# Substitutions in a nanobody against a galectin

The target is a galectin from Clupeocephala: MVFTVKDMTFKAGQELTISGKPKSGCSLFSINIGHDADNIALHFNPRFNYKSDSNIIICNSNQGGWGQEQREHSFPFDQDESFKVVFTFNNDQFYIKLPNGTMLSFPNRFGDDGFKHIDVQGDVKVQGIKIK

The starting binder is a nanobody (VHH): QVQLVESGGGLVQAGGSLRLSCAASGRTSSIDIMGWFRQAPGKEREFVAVVQWSSGSTDYAHSVKGRFTISRDNAKNTVYLQMNSLKPEDTAVYYCAVTLYRPGEIRRFYWGQGTQVTVSS

This is the structural model for those sequences.
């Protein structure tokens, strides 16, 4: 399943809030921020069970290929439970607030201050998307 | 394995100034980003200002640009926040924040205990 946000631009200094609920049997899902489907500045990818990964968050970028992935072992997601994740960024970093209040930083490898592509992929029910 | 100690908070009248400082101790050789977040009563913790430790590059929340200045002293592992032209809406607990570089791991923020800033009208 792919849920793409249309006609919205996420600008540096704004807050993007994604609310959703992973479905029963969800293996993984992702929230993607970039310029288009092939140019992703932040791929935020919680994995319940996928290949050798169990209950881990993967962050990466994709520009002509995947960059160096970074891993987070705090995993405040459960199938069938609603979550809220908050994103902000500047030219140097994305900041990610997890549902348990943990705040993460991931480099903005594109260095841009605006992104027009936002999507949510995987077995997740999107419950809300808000930029403020 | 990193400890953050904030100081410099207090009560000040609107239009006044305060200078916060935060010293990091413990495992400080891998400091990546250091800076300040704040939390007003009943609100979520929000970004204020950060400095990238190696480059000195800074970033600010829109609401504080032109009034607040972040600076660092790398030798003392200390970050400062000069807050000028303070407004009642700046009233909050100010938290020092740091990330540490670890290869292959995403950088999570570590927090200080916070210092209260109260701006009276």
């Amino acid at each position: 399943m792919v849920f793409t946000v249309k006609d919205m631009t996420f600008k540096a200094g704004q807050e993007l809030t994604i609310s959703g609920k992973p479905k029963s049997g969800c293996s993984l899902f992702s929230i993607n921020i970039g310029h288009d489907a092939d140019n992703i500045a932040l791929h935020f990818n919680p994995r319940f069970n996928y290949k050798s990964d169990s209950n881990i968050i993967i962050c990466n970028s994709n520009q002509g290929g995947w960059g160096q992935e970074q891993r987070e072992h705090s995993f405040p997601f459960d199938q069938d439970e609603s979550f809220k994740v908050v994103f902000t960024f500047n030219n140097d970093q994305f900041y990610i607030k997890l549902p348990n209040g943990t705040m993460l930083s991931f480099p903005n490898r594109f260095g841009d201050d605006g992104f027009k592509h936002i999507d949510v992929q995987g077995d997740v029910k999107v419950q809300g998307i808000k930029i403020k | 394995q990193v400890q953050l100690v904030e100081s410099g908070g207090g009560l000040v009248q609107a239009g006044g100034s305060l200078r916060l400082s935060c010293a990091a101790s413990g495992r400080t050789s891998s400091i990546d980003i250091m800076g300040w977040f704040r939390q007003a009563p009943g609100k979520e913790r929000e970004f204020v200002a950060v400095v990238q430790w190696s480059s000195g590059s800074t970033d600010y929340a829109h609401s504080v640009k032109g009034r607040f200045t972040i600076s660092r002293d790398n030798a003392k592992n200390t970050v400062y926040l000069q807050m000028n032209s303070l407004k009642p809406e700046d009233t909050a607990v100010y938290y020092c924040a740091v990330t540490l570089y670890r290869p292959g791991e995403i950088r999570r923020f570590y927090w200080g205990q916070g210092t209260q800033v109260t701006v009276s009208s």

The site covers the galectin's strand residues Q70–E72, Y95, K97 and T102–S105, and extends to N90, D92 and Q93. The nanobody's CDR3 forms backbone hydrogen bonds with the strands, CDR1 and CDR2 reach the N90–Q93 patch, and framework side chains meet target K97 and M103.

All structures and binding effects here are computed predictions, not measurements. Numbering is sequential along each chain rather than by an antibody scheme. Every substitution is in the nanobody, and each round is compared with the baseline, the best design so far.

## CDR1 at target Q93

Round 1, I33R, is predicted to weaken binding. The original isoleucine rests against target Q93, whereas the arginine variant has no reliable docked arrangement. Replacing a compact hydrophobe with a long, charged side chain may disturb that contact in these surroundings.

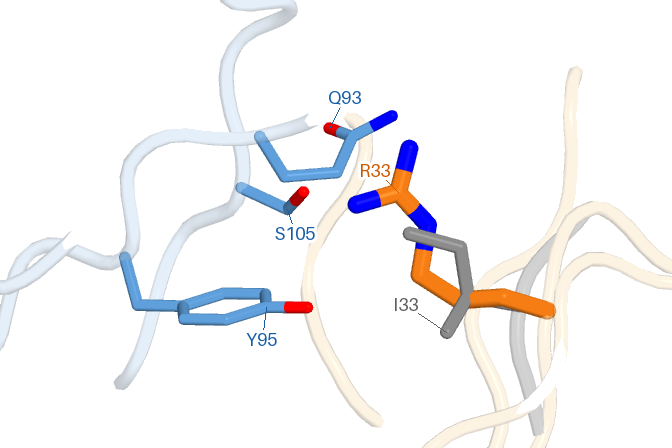
I33R overlaid on the earlier pose near target Q93, Y95 and S105, with the old side chain gray, the new one orange and target residues blue. The close-ups each come from a single predicted structure, whose polar contacts are dashed; the text follows the consensus of the predictions, so the two can differ.

In round 2, I33V is computed to be unfavorable. Valine keeps the branching of isoleucine but is one carbon shorter, so it may fall short of target Q93. The complex is too uncertain to confirm this.

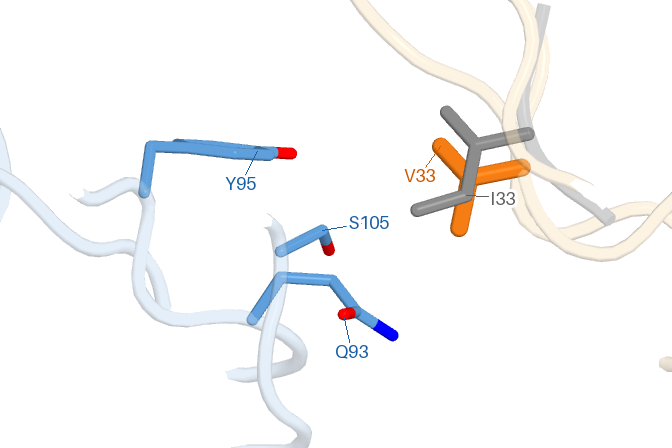
I33V with target Q93, Y95 and S105.

## CDR3 along the strands, and its CDR2 neighbors

Round 3 tries I106R, which is predicted to weaken binding. Nanobody I106 nestles among target C59, Q70, R71, E72, L104 and F106, and its backbone hydrogen-bonds to R71. The variant cannot be placed with confidence, plausibly because this partly hydrophobic pocket suits neither arginine's length nor its charge.

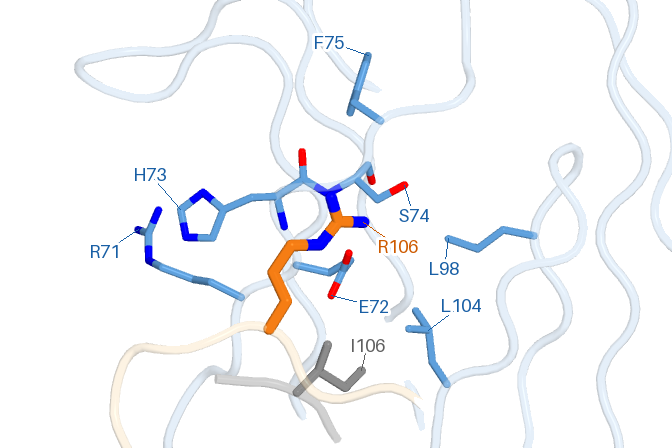
I106R overlaid on the earlier pose, near target R71, E72, H73 and L104.

F109H, in round 4, is computed to be unfavorable. The phenylalanine lies against target Y95 and M103, with a backbone hydrogen bond to M103. Histidine keeps a ring but adds polarity, a likely mismatch for these neighbors, and the binding mode becomes uncertain.

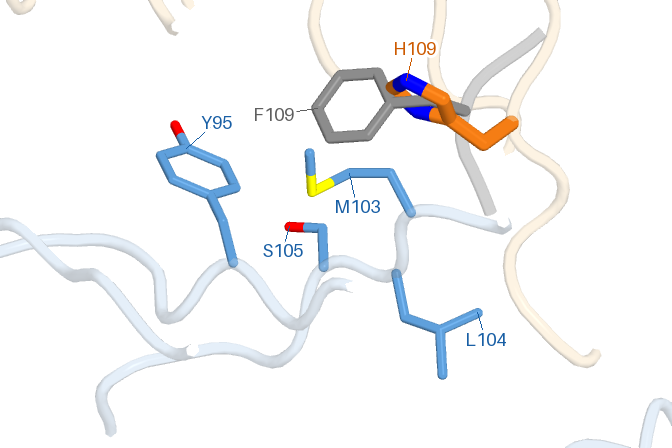
F109H superposed on the earlier pose, with target Y95, M103, L104 and S105.

Weaker binding is also predicted for F109R in round 5. No dependable complex emerges, and the likely cost is putting a charge where phenylalanine covered target Y95 and M103.

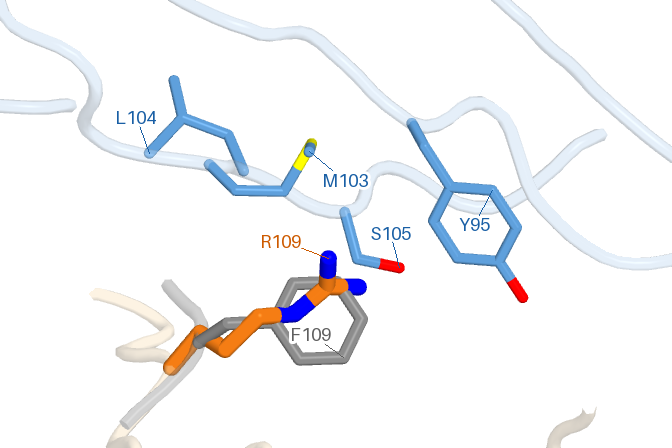
F109R superposed on the earlier pose, with target Y95, M103, L104 and S105.

Round 6 combines D59E+R107Q and is computed to be unfavorable. In the baseline, nanobody D59 touches and hydrogen-bonds to target N90, while nanobody R107 hydrogen-bonds to target Q70 and, through its backbone, to S105. The variant's placement is unresolved, and neither substitution can be blamed separately.

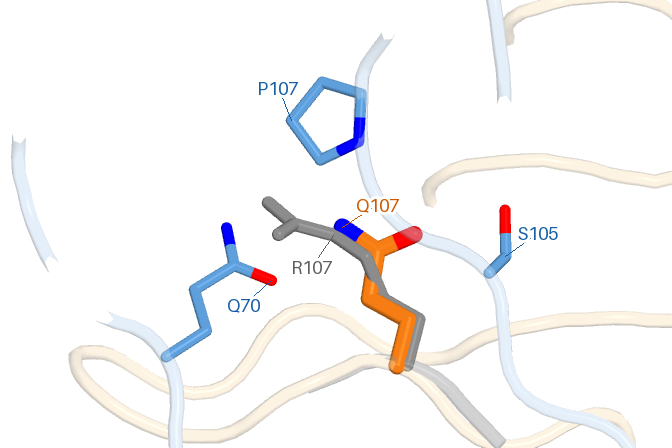
R107Q with target Q70, S105 and P107.

Q52M in round 7 is predicted to weaken binding. This CDR2 glutamine contacts target D92 and hydrogen-bonds to it. Methionine is similar in size but has no side-chain donor for the carboxylate, which may explain why the variant lacks a well-defined pose.

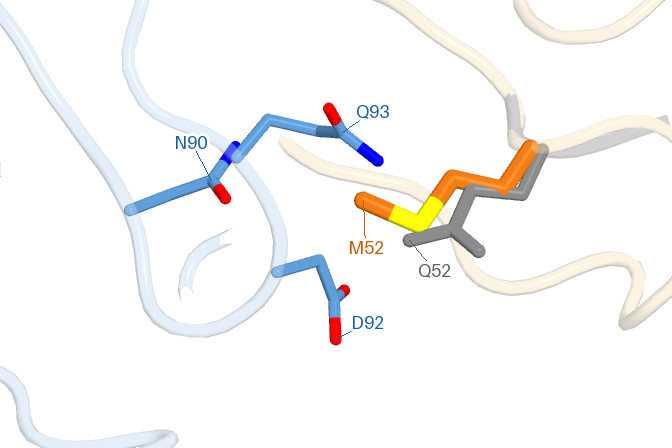
Q52M laid onto the earlier pose, beside target N90, D92 and Q93.

Round 8, I106F, is computed to be unfavorable, with no trustworthy docking. Phenylalanine preserves hydrophobicity, so the inference is that the pocket between target C59 and L104 also selects for size and shape.

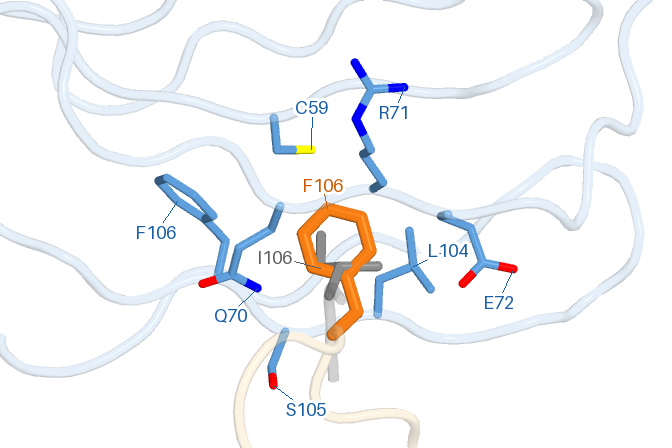
I106F among target C59, Q70, R71, E72, L104 and F106.

In round 9, R107A is predicted to strengthen binding. Alanine gives up the hydrogen bond to target Q70 but keeps the backbone bond to S105, and neighboring nanobody I106 gains contact with S105. A small side chain may let CDR3 settle more closely against the strand. R107A enters the baseline.

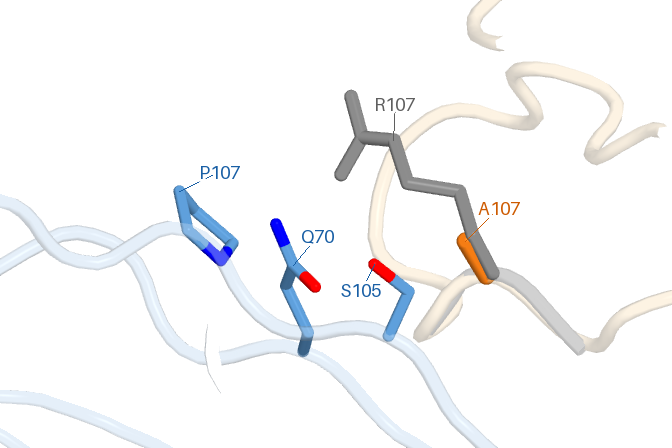
R107A with target Q70, S105 and P107.

## The loop around target D92

Round 10, I33R+D59V, is predicted to strengthen binding greatly. Nanobody R33 keeps the contact with target Q93 and adds a salt bridge to D92. Nanobody D59 had held a negative charge close to that same D92. Valine removes it and, although it loses the hydrogen bond to target N90, sits against both N90 and D92. Elsewhere, nanobody I106 loses contact with target S105 and F106.

The pair apparently trades repulsion for attraction. I33R alone was unfavorable in round 1, so its effect depends on context, perhaps on removing D59, although R107A is also present now. The gain cannot be split between the two substitutions, and both are carried forward.

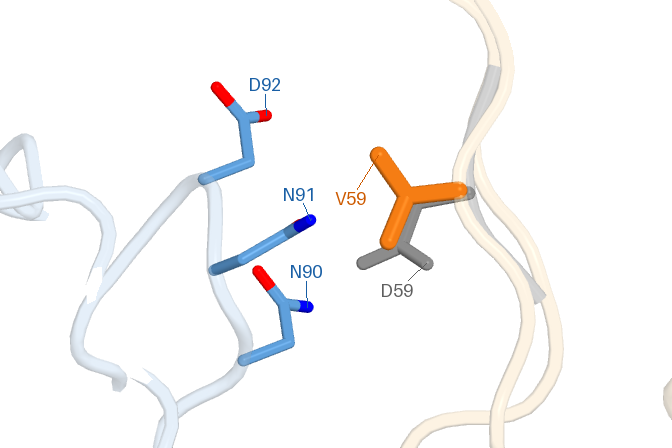
D59V beside target N90, N91 and D92.

## CDR3 backbone pairing and nearby side chains

G104D, in round 11, is computed to be unfavorable. The backbone hydrogen bond to target R71 survives, aspartate adds a bond to target Q68, and nanobody I106 regains target S105 and F106. These contacts do not explain the outcome, though the loop may prefer glycine's flexibility.

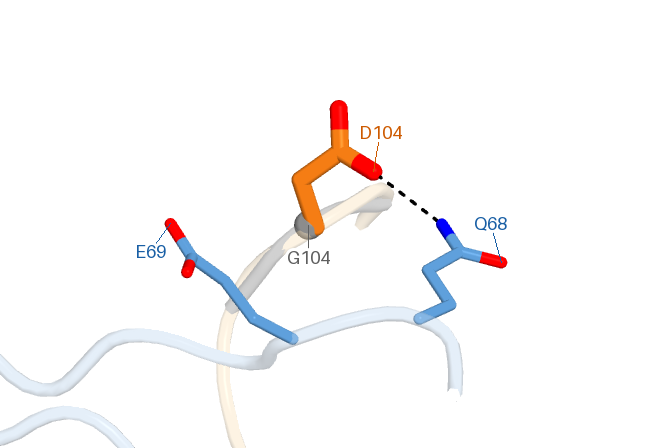
G104D near target Q68 and E69.

Round 12 tests R33G+T99P, which is predicted to weaken binding sharply and leaves the pose undetermined. Glycine removes the side chain that reached target D92 and Q93. Nanobody T99 only grazes target S105, but proline there could distort the base of CDR3. Either change, or both, may be responsible.

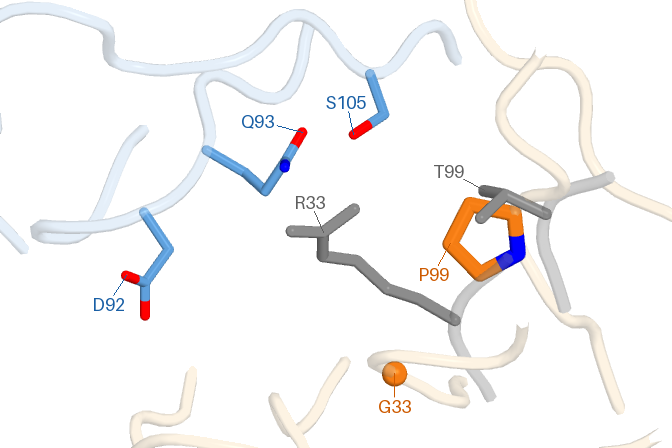
R33G+T99P with target D92, Q93 and S105.

Round 13 repeats I106F on the current baseline, where it is computed to be strongly unfavorable. The ring keeps isoleucine's neighbors and adds target S105 and F106, while nanobody E44 gains contact with target K97. However, the backbone hydrogen bonds from nanobody G104 and position 106 to target R71 disappear, as does the one from nanobody F109 to target M103. Nanobody R108 also leaves target T102. The larger side chain seems to pry CDR3 out of its backbone pairing.

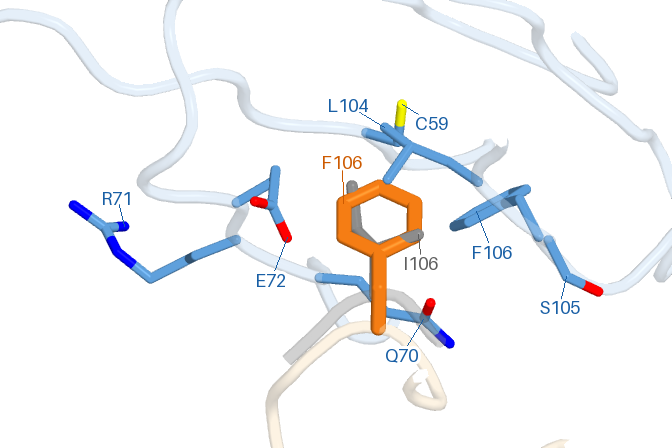
I106F with target C59, Q70, R71, E72, L104, S105 and F106.

Much weaker binding is predicted for F109Q in round 14. The baseline phenylalanine touches target Y95, M103 and S105, while the glutamine variant finds no convincing fit. Together with histidine and arginine, this suggests that the patch disfavors polar side chains, charged or not.

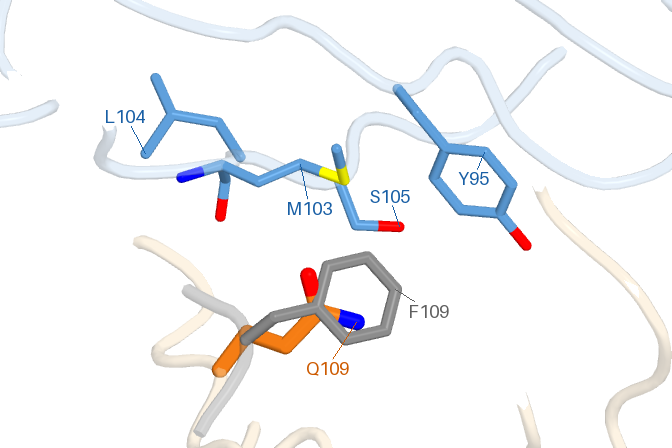
F109Q overlaid on the earlier pose, with target Y95, M103, L104 and S105.

A107I in round 15 is computed to be highly unfavorable, and its docking is uncertain. Alanine contributes a backbone hydrogen bond to target S105. Branching so near the backbone may crowd that pairing more than the original, flexible arginine did.

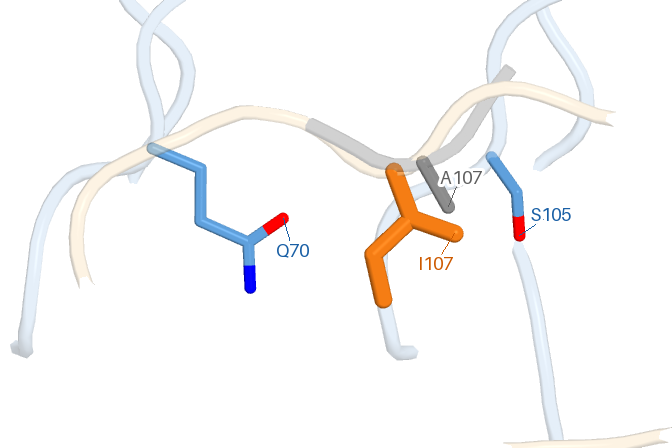
A107I beside target Q70 and S105.

## Around target Y95 and Q93

Round 16, V50N, is predicted to leave binding about unchanged. The CDR2 valine only brushes target Y95, whereas asparagine hydrogen-bonds to it, and nanobody I106 picks up target S105 and F106. The new bond may merely repay the cost of stripping water from an amide. The baseline keeps V50.

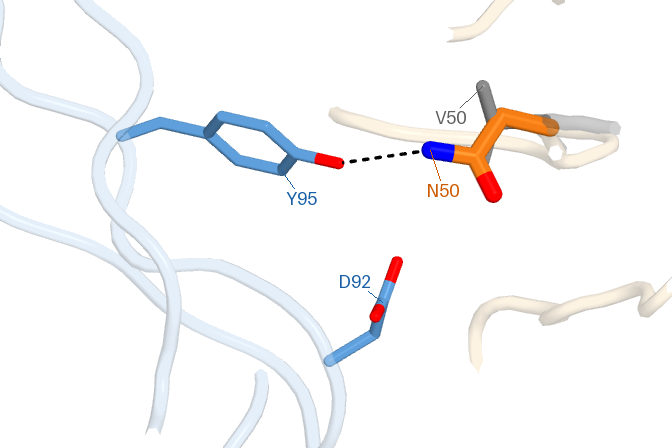
V50N with target D92 and Y95.

F109I, in round 17, is predicted to strengthen binding substantially. Isoleucine retains the contacts with target Y95 and M103 and the backbone bond to M103, but no longer touches S105. Nanobody framework residue F47 gains contact with target N90. A smaller hydrophobe may let the whole binder seat better, and aromaticity appears unnecessary. F109I joins the baseline.

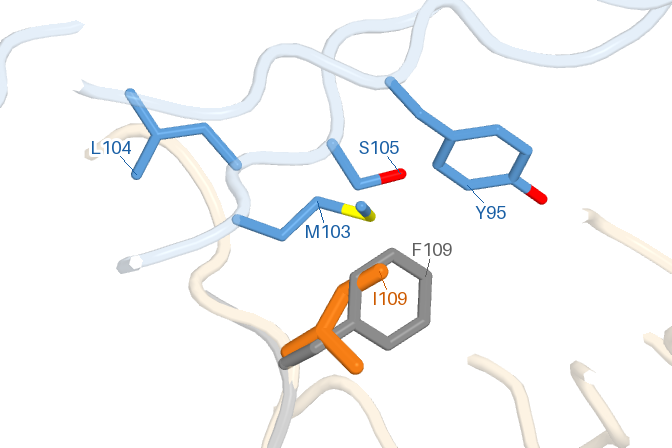
F109I with target Y95, M103, L104 and S105.

In round 18, R33S is computed to be very unfavorable. Serine makes no persistent target contact, giving up both the D92 salt bridge and the contact with Q93. Nanobody Q52 gains a hydrogen bond to target D92, which does not appear to compensate. This single substitution shows that R33 matters greatly to the prediction in this background.

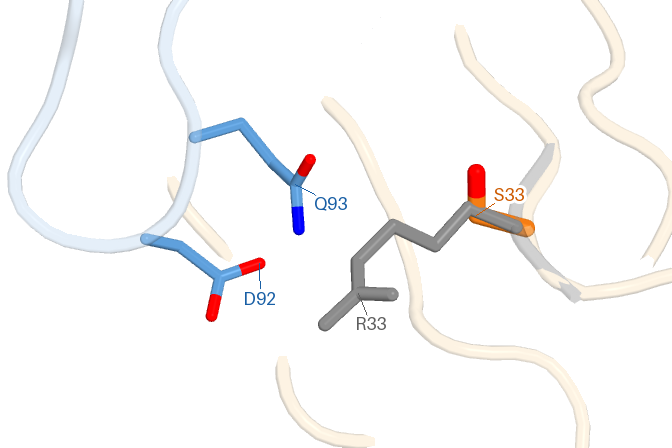
R33S beside target D92 and Q93.

## The whole interface

The best design carries I33R+D59V+R107A+F109I. Its interface is modelled with confidence, and it is predicted to bind far more strongly than the starting nanobody.

Its sequence is: QVQLVESGGGLVQAGGSLRLSCAASGRTSSIDRMGWFRQAPGKEREFVAVVQWSSGSTVYAHSVKGRFTISRDNAKNTVYLQMNSLKPEDTAVYYCAVTLYRPGEIARIYWGQGTQVTVSS

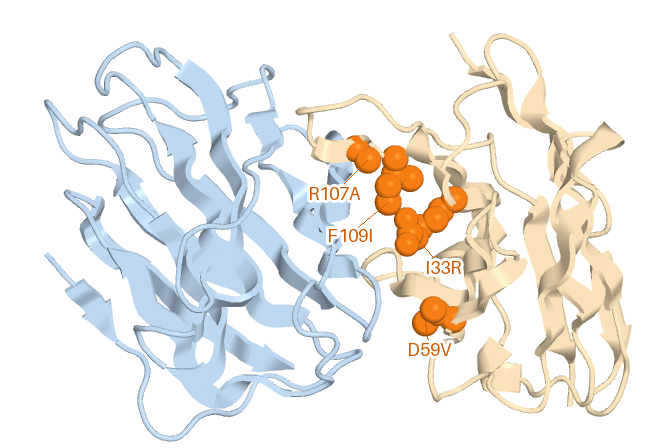
The final complex, with the target pale blue, the binder pale orange and side chains that differ from the start as orange spheres.

Against this galectin, the predictions favor a CDR3 whose backbone pairs with target R71, S105 and M103, through nanobody G104, I106, A107 and I109. The side chains should leave that pairing intact: glycine at 104, isoleucine at 106 in the pocket by target C59 and L104, a small residue at 107, and a compact hydrophobe at 109 over target Y95 and M103.

At target D92, they favor arginine at nanobody position 33 together with uncharged valine at 59. Further contacts come from residues never varied here. Nanobody F37, F47 and W111 together cover target N90, Y95 and M103, while nanobody E44 and R108 form salt bridges with target K97 and E72, respectively.

The predictions disfavor arginine or phenylalanine at nanobody position 106, branched bulk at 107, polar residues at 109 and short side chains at 33. They also suggest keeping glutamine rather than methionine at 52, and keeping negative charge away from target D92. An added hydrogen bond, as at 50 or 104, does not by itself improve predicted binding.